Designing a minibinder for an MBG domain-containing protein

The target is an MBG domain-containing protein from Gammaproteobacteria.

Target sequence: MSSNQIILYIEEDQLAAQKNNNYSLYLAKQVNGSFTVIWKSKGPVATVNTPSYQYRNTFDIATPSFNVNYTNDPVTSGDVTFTSGGKNLPISTGQKTILNPNGIFSPAQNGGVSSDILITNQLQGNPREILLDSNGNNIWVNRQSGMNIGTATLTPLNNYQLWFGNTQATGSLIAVNVSNTYAVTVKDGGSVTLTYTNSGTWITGEPANKLSAKQVEALHSRLGIEEVA

Starting binder sequence: MIILHIKIEDGGYTRLYDLEIRIYKKRENGKLERRYSLKEIDKFTGETKTREFKKIKDMLKYIVESYDLTNGLDNVKIEKVEENQ

Predicted complex (target, then binder):
Amino acid sequence: MSSNQIILYIEEDQLAAQKNNNYSLYLAKQVNGSFTVIWKSKGPVATVNTPSYQYRNTFDIATPSFNVNYTNDPVTSGDVTFTSGGKNLPISTGQKTILNPNGIFSPAQNGGVSSDILITNQLQGNPREILLDSNGNNIWVNRQSGMNIGTATLTPLNNYQLWFGNTQATGSLIAVNVSNTYAVTVKDGGSVTLTYTNSGTWITGEPANKLSAKQVEALHSRLGIEEVA
Amino acid sequence: MIILHIKIEDGGYTRLYDLEIRIYKKRENGKLERRYSLKEIDKFTGETKTREFKKIKDMLKYIVESYDLTNGLDNVKIEKVEENQ
């Protein structure tokens, strides 16, 4: 059963090569036409708490709701973390809030276009708006001029970017010059399957080589499960 | 119920998973159809996920591909639990 996710297969030669290069696998979500933050990542080696990326990988991309916040931290090129200036406000697209002069968000109210989140900013200093998922993980931050006094719009888009690269922290700013990225659109509630091939290219769909078939038959045989219960 | 105990060596760490397989029938459009439930348990974090499959081989393909078993099943132990319930 599919859920809202991106499934990625990494063919054997590239799986080994990426791990040998000590590269991580990264995912970003587009907001307001740009990708600015590493939203999700998988490392080349496991920790006690997390597996590494492997032959078949899944990113859960469901965002039934969001949080917003802001930062006053300076934004520089790549590998930079930033700190929220206020308290996360739970909010969904089709809702609005006011960021008052003291940096406090009003409770979310319905309003505006169904695809957008609106922030009426009253805090001086051009705070940079942050979009976060429901768990408080950074999705995107404004890397341009921040918010003037007045209404700012956040439009989360169903466009995602994947790439391998040097190890960077989840939730940090994307490096200026990432290469060999793959962009994909995934409808709300939908899923997509991708393959990073042995030649270092991205394609849609499962790998052409059916490496699992032999062991599927072996496991089936060991389990002894009959078609009739 | 069938339980797969899976051990994966990864980056100097040992990862342990239990996969619980249950077979049941579900009424769909007036017909009883077989379903395969897979509950995936990460033994270190306690994280669990449940998936449902219509075809046994789709579930097994998912298991083989997701738990690093394409090169062999030596790290899998199978336990059958039929009498409890």

All structures and binding outcomes here are computed predictions, not measurements.

What happens when the starting binder, our first reference, receives R34W, V64N and L69W? The calculation strongly disfavors this variant and finds no reliable pose. In the reference, binder helix residue Val64 rests against target Ser212, Gln215 and Val216, while binder Arg34 lies on target Val228 and binder Leu69 grazes target Gln215. A polar asparagine or a bulky tryptophan may fit poorly, but the effects cannot be separated.

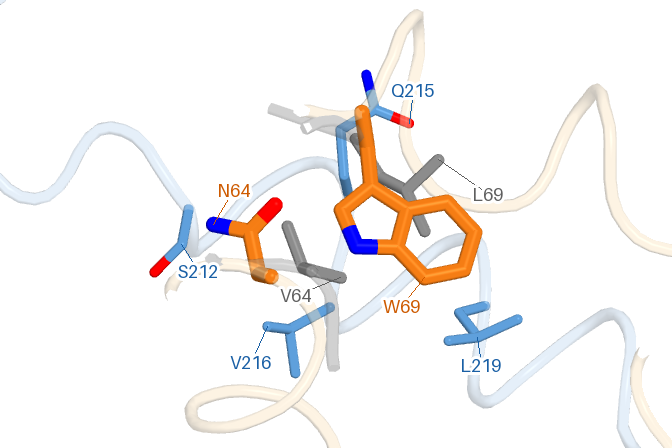
V64N and L69W laid onto the earlier pose near target Ser212, Gln215, Val216 and Leu219, with old side chains gray, new ones orange and target residues blue. Throughout, dashed lines are the polar contacts of just the one model drawn; a bond that most other predictions lack is treated as absent in the text.

How does the binder fare with R15K and I23V, both in its second strand? It becomes a much poorer predicted binder. Binder Arg15 hydrogen-bonds to the backbone of target Thr50 and lies against target Pro51, whereas lysine holds no lasting contact, suggesting that charge alone is insufficient. The shorter binder Val23 only brushes target Ile225, which isoleucine packed against.

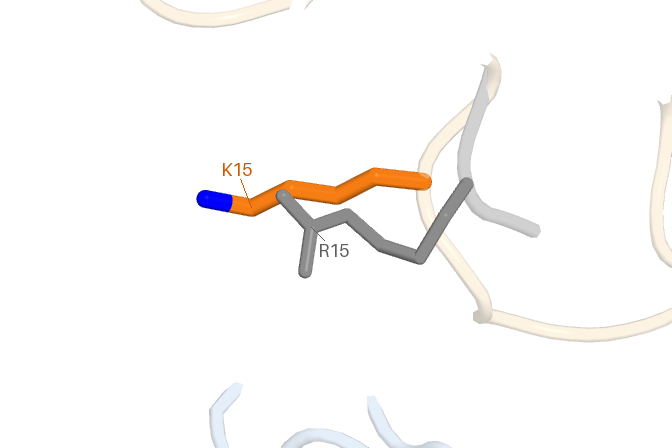
R15K, with the old binder laid onto the new pose.

What do Y13I and Y62Q do together? This pair is heavily disfavored by the calculation. Binder Tyr13, in the second strand, spreads over target loop residues Ala46, Thr47 and Val48, and isoleucine loses that hold. Binder Gln62 still meets target Arg56 as the tyrosine did, so the missing ring at position 13 is the likelier cause.

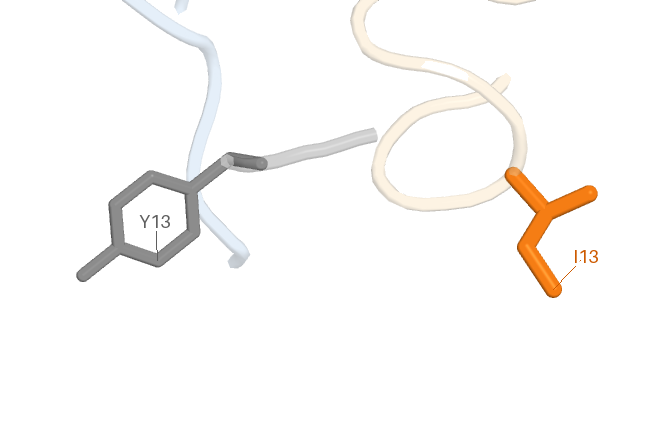
Y13I, with the old binder laid onto the new pose.

Where does combining R15A with L60F lead? The result is a far poorer predicted binder, with no dependable pose. Alanine cannot supply binder Arg15's side-chain hydrogen bond. In the binder's helix, Leu60 nestles against target Leu219, His220 and Leu223, where a rigid phenyl ring may be harder to accommodate.

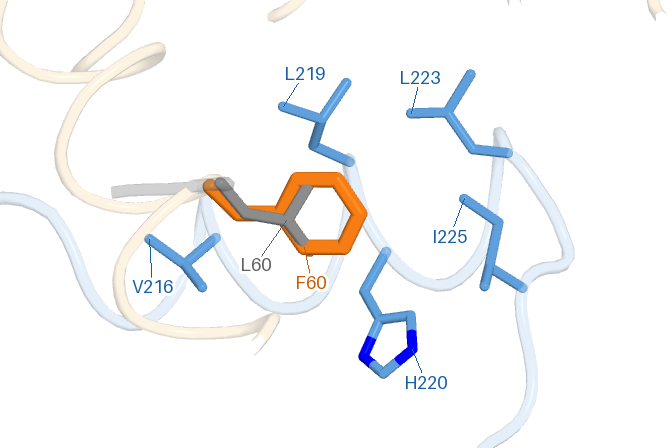
L60F beside target Val216, Leu219, His220, Leu223 and Ile225.

How are I2R and R34K received? The calculation disfavors them. Binder Arg2, in the first strand, keeps isoleucine's contact with target Ile225 and adds hydrogen bonds to the backbone of target Leu223 and Gly224. Binder Lys34 trades packing on target Val228 for a bond to the target Glu226 backbone, and binder Lys80 loses its bond to target Leu223. The new bonds may not repay the cost of putting a charge beside nonpolar residues.

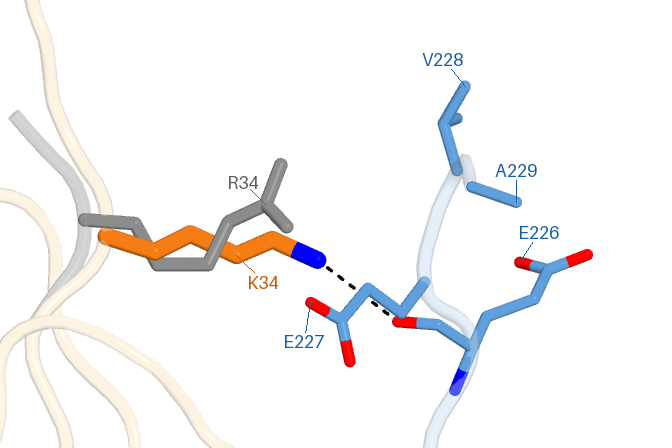
R34K near target Glu226, Glu227, Val228 and Ala229.

What follows from Y17E, R34Y and E52D? Predicted binding is much poorer. Binder Tyr34, in the third strand, only skims target Glu227 and Val228. Binder Glu17 loses tyrosine's faint touch on target Pro51, and binder position 52 has no stable contact before or after. Binder Ile2 and Asp10 also lose contacts, so the damage may be partly indirect.

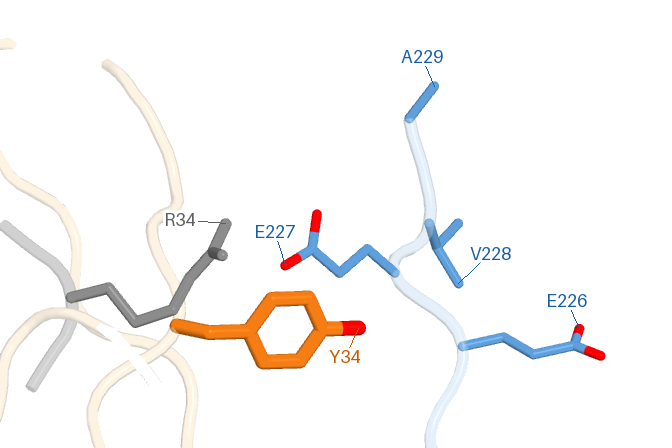
R34Y near target Glu226, Glu227, Val228 and Ala229.

What is the effect of I63V with N71R? This variant is a better predicted binder and becomes the reference, carrying both changes forward. Binder loop residue Asn71 scarcely reached target Glu12 and Gln215, but the longer, positive arginine forms a salt bridge with Glu12. Binder position 63 touches target Leu219 only lightly either way, and binder Thr70 gains packing on target Leu211. The salt bridge is a plausible contributor, though it is not tested alone.

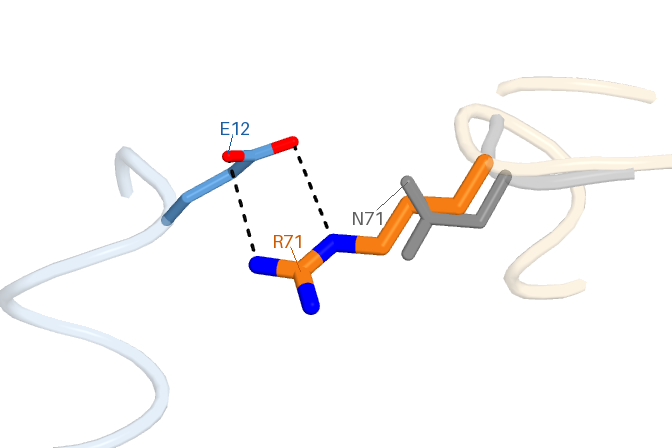
N71R beside target Glu12.

How does this reference respond to I2R, R51E and K80A? The variant is strongly disfavored by the calculation. Binder Ile2 packed against target Leu223 and Ile225, which arginine now barely reaches, and binder Ala80 cannot make lysine's hydrogen bond to the target Leu223 backbone. Binder position 51 stays peripheral, while binder Tyr13 slips off target Ala46 and Thr47. Both separated patches appear to loosen.

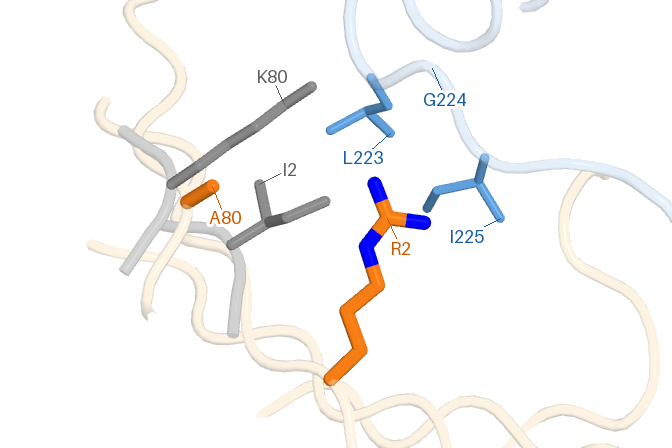
I2R and K80A near target Leu223, Gly224 and Ile225, with the old binder laid onto the new pose.

What comes of pairing Y13I with L69D? The pair makes a much poorer predicted binder. Binder Ile13 keeps target Thr47 but gives up Ala46 and Val48, again suggesting that this loop suits a broad ring. In a binder loop, Asp69 exchanges leucine's glancing contact with target Gln215 for equally faint ones with target Leu15 and Gln54.

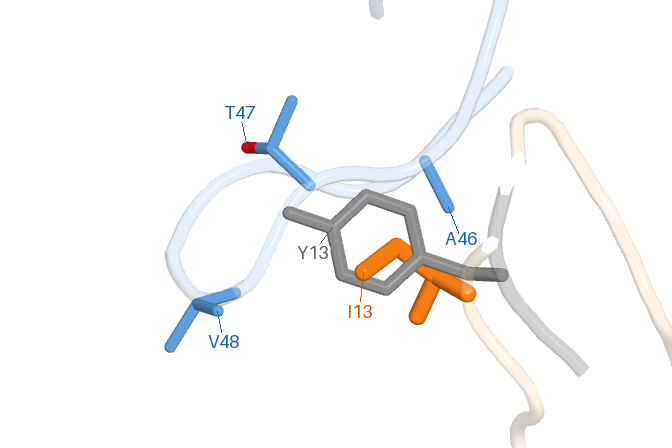
Y13I against target Ala46, Thr47 and Val48.

What if I23N, L60H and E65M are made together? The calculation strongly disfavors the combination and settles on no trustworthy pose. Binder positions 23 and 60 turn polar where they faced target Ile225, Leu219 and Leu223. Binder helix residue Glu65 hydrogen-bonded to target Tyr9 and Ser212. Methionine would remove its like-charge proximity to target Glu206, but cannot replace those bonds.

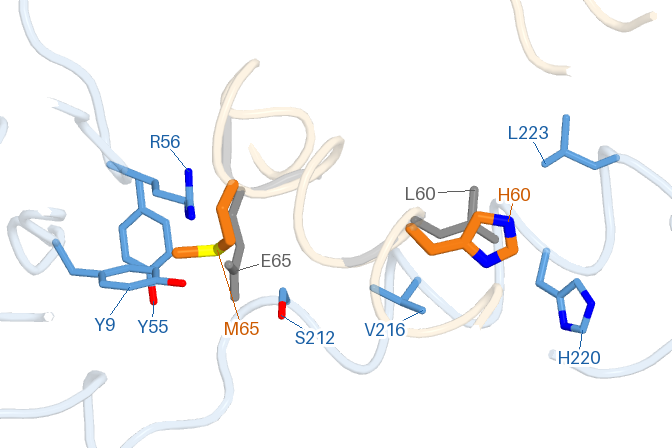
E65M and L60H laid onto the earlier pose near target Tyr9, Tyr55, Arg56, Ser212, His220 and Leu223.

How do the loop changes F44N and T70V compare with the reference? The calculation rates them about level with it, and neither is kept. Binder Phe44 had only a marginal contact with target Val48 to lose. Binder Val70, similar in shape to threonine, sits against the same target Tyr55, Leu211 and Ser212, so the hydroxyl appears dispensable.

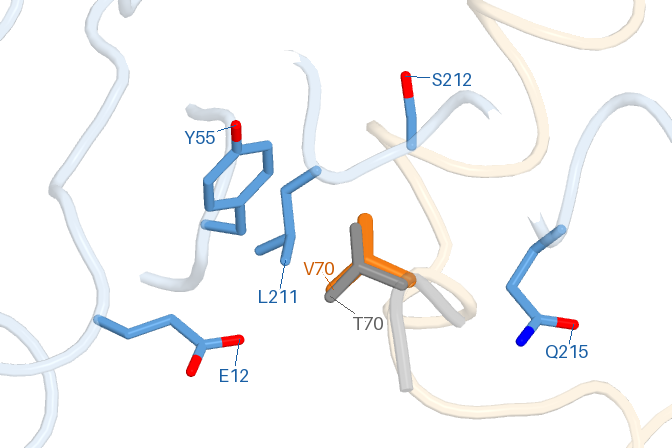
T70V among target Glu12, Tyr55, Leu211, Ser212 and Gln215.

What happens with the neighboring helix changes L60F and K61N? The variant is a poorer predicted binder. Binder Phe60 retains leucine's partners and adds target Val216. Binder Asn61 bonds to target Ser212 but forfeits lysine's salt bridge with target Glu206. Although binder Glu65 gains a bridge to target Lys210, binder Lys57 loses target Val216 and Glu217, and binder Ile56 loses target His220. The helix may be seated less well.

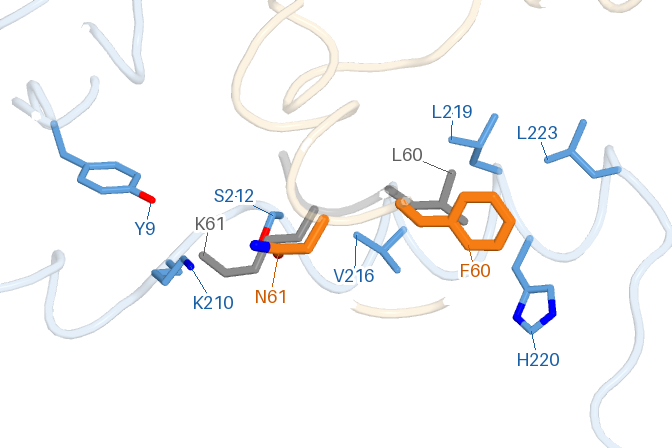
L60F and K61N near target Tyr9, Lys210, Ser212, Val216, Leu219, His220 and Leu223.

What does L60H do alongside V76R? The two are heavily disfavored by the calculation, which offers no convincing pose. Histidine again puts a polar ring against the target's leucines. Binder Val76, in the fifth strand, bonds to target Arg222 through its backbone. Arginine could in principle keep that bond, but might disturb the strand or repel the target's positive charge.

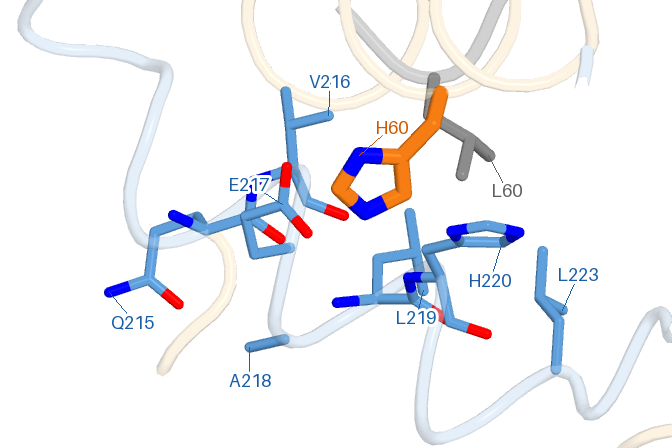
L60H laid onto the earlier pose near target Val216, Leu219, His220 and Leu223.

How do D10T and L60M turn out? They are disfavored by the calculation. Binder Asp10, in the first strand, hydrogen-bonds to both the side chain and backbone of target Ser52, whereas threonine bonds to the target Ala46 backbone instead. Binder Met60 keeps leucine's partners. The lost Ser52 bonds are a reasonable suspect, though methionine's flexibility could also carry a cost.

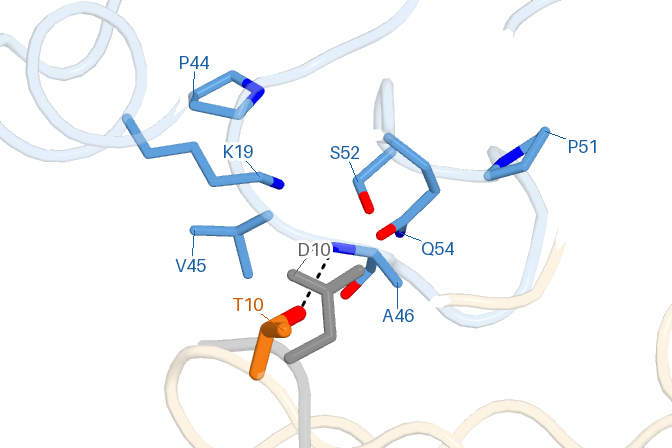
D10T near target Lys19, Val45, Ala46, Pro51, Ser52 and Gln54.

What results from I23Y with V76D? This is a far poorer predicted binder, lacking a reliable pose. Tyrosine may be too large where binder Ile23 meets target Ile225. Aspartate at binder position 76 might seem to complement target Arg222, but the existing bond uses the binder's backbone, and aspartate supports strands less well than valine.

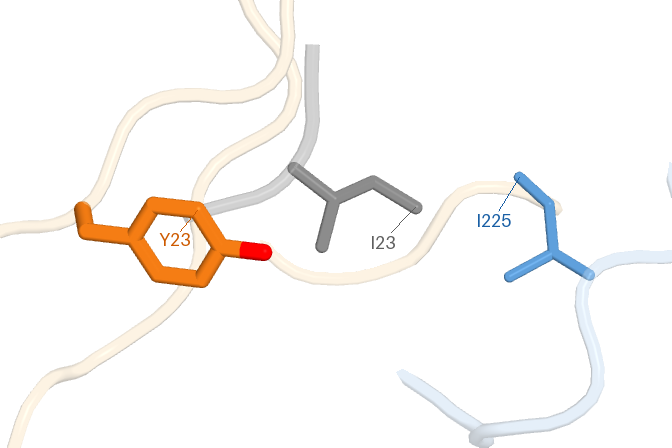
I23Y laid onto the earlier pose beside target Ile225.

What do F44M, R51E and L60I bring? The calculation favors this variant, and it becomes the reference. Binder Ile60 keeps target Leu219, His220 and Leu223 and adds Val216, while binder positions 44 and 51 still only graze the target. Binder Asp10 gains a hydrogen bond to target Gln54, Arg15 one to the target Val48 backbone, and Ile21 packing on target Leu223, although binder Arg71 loses its salt bridge. Isoleucine's compact, branched shape may suit the site, but the credit belongs to the three changes together.

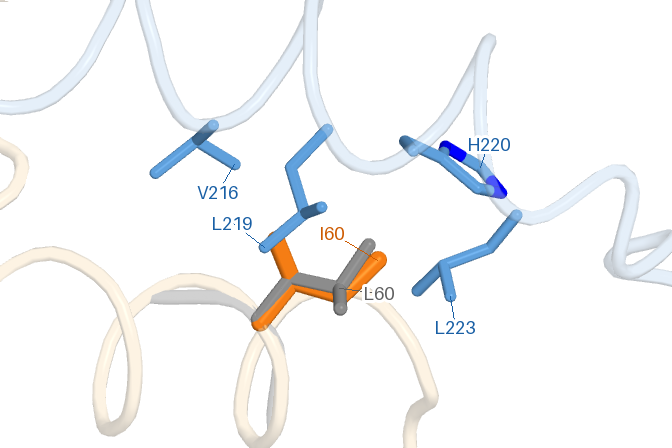
L60I against target Val216, Leu219, His220 and Leu223.

That variant is the best design overall, a better predicted binder than the start, with a confidently modelled interface. It carries F44M, R51E, L60I, I63V and N71R.

Final binder sequence: MIILHIKIEDGGYTRLYDLEIRIYKKRENGKLERRYSLKEIDKMTGETKTEEFKKIKDMIKYVVESYDLTRGLDNVKIEKVEENQ

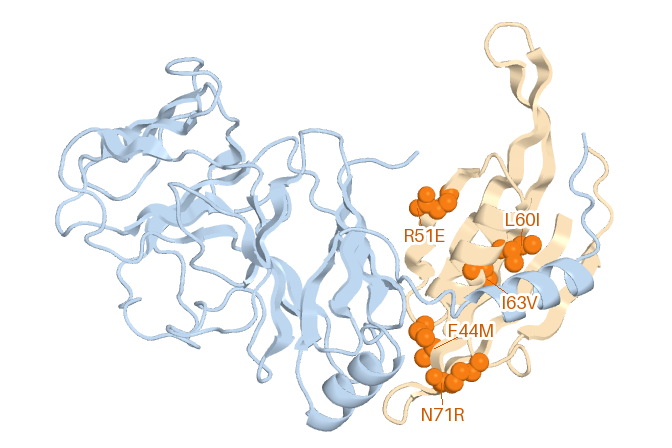
The final complex, with the target pale blue, the binder pale orange and side chains that differ from the start as orange spheres.

What does this target want from a binder? The predictions favor nonpolar, aliphatic side chains against the target stretch from Val216 to Ile225: isoleucine or leucine at binder position 60, supported by Ile2, Ile23, Ile56, Val64 and Ile78. Binder Leu73 and Val76 supply backbone bonds to target Arg222. Nearby, the favored designs keep binder Lys61 paired with target Glu206, binder Glu65 bonded to target Tyr9 and Ser212, and a small branched residue at binder position 70. Along the target loop from Ala46 to Gln54, they keep the binder's broad Tyr13 ring and the hydrogen-bonding groups of its Asp10 and Arg15.

Because the changes always come in groups, the warnings are inferences. The predictions argue against rings at binder position 60, polar or charged replacements at 2, 23, 64 and 76, and smaller side chains at 13 and 15. Binder position 44 appears more forgiving. An added hydrogen bond or salt bridge is no guarantee of better predicted binding when established contacts are lost elsewhere.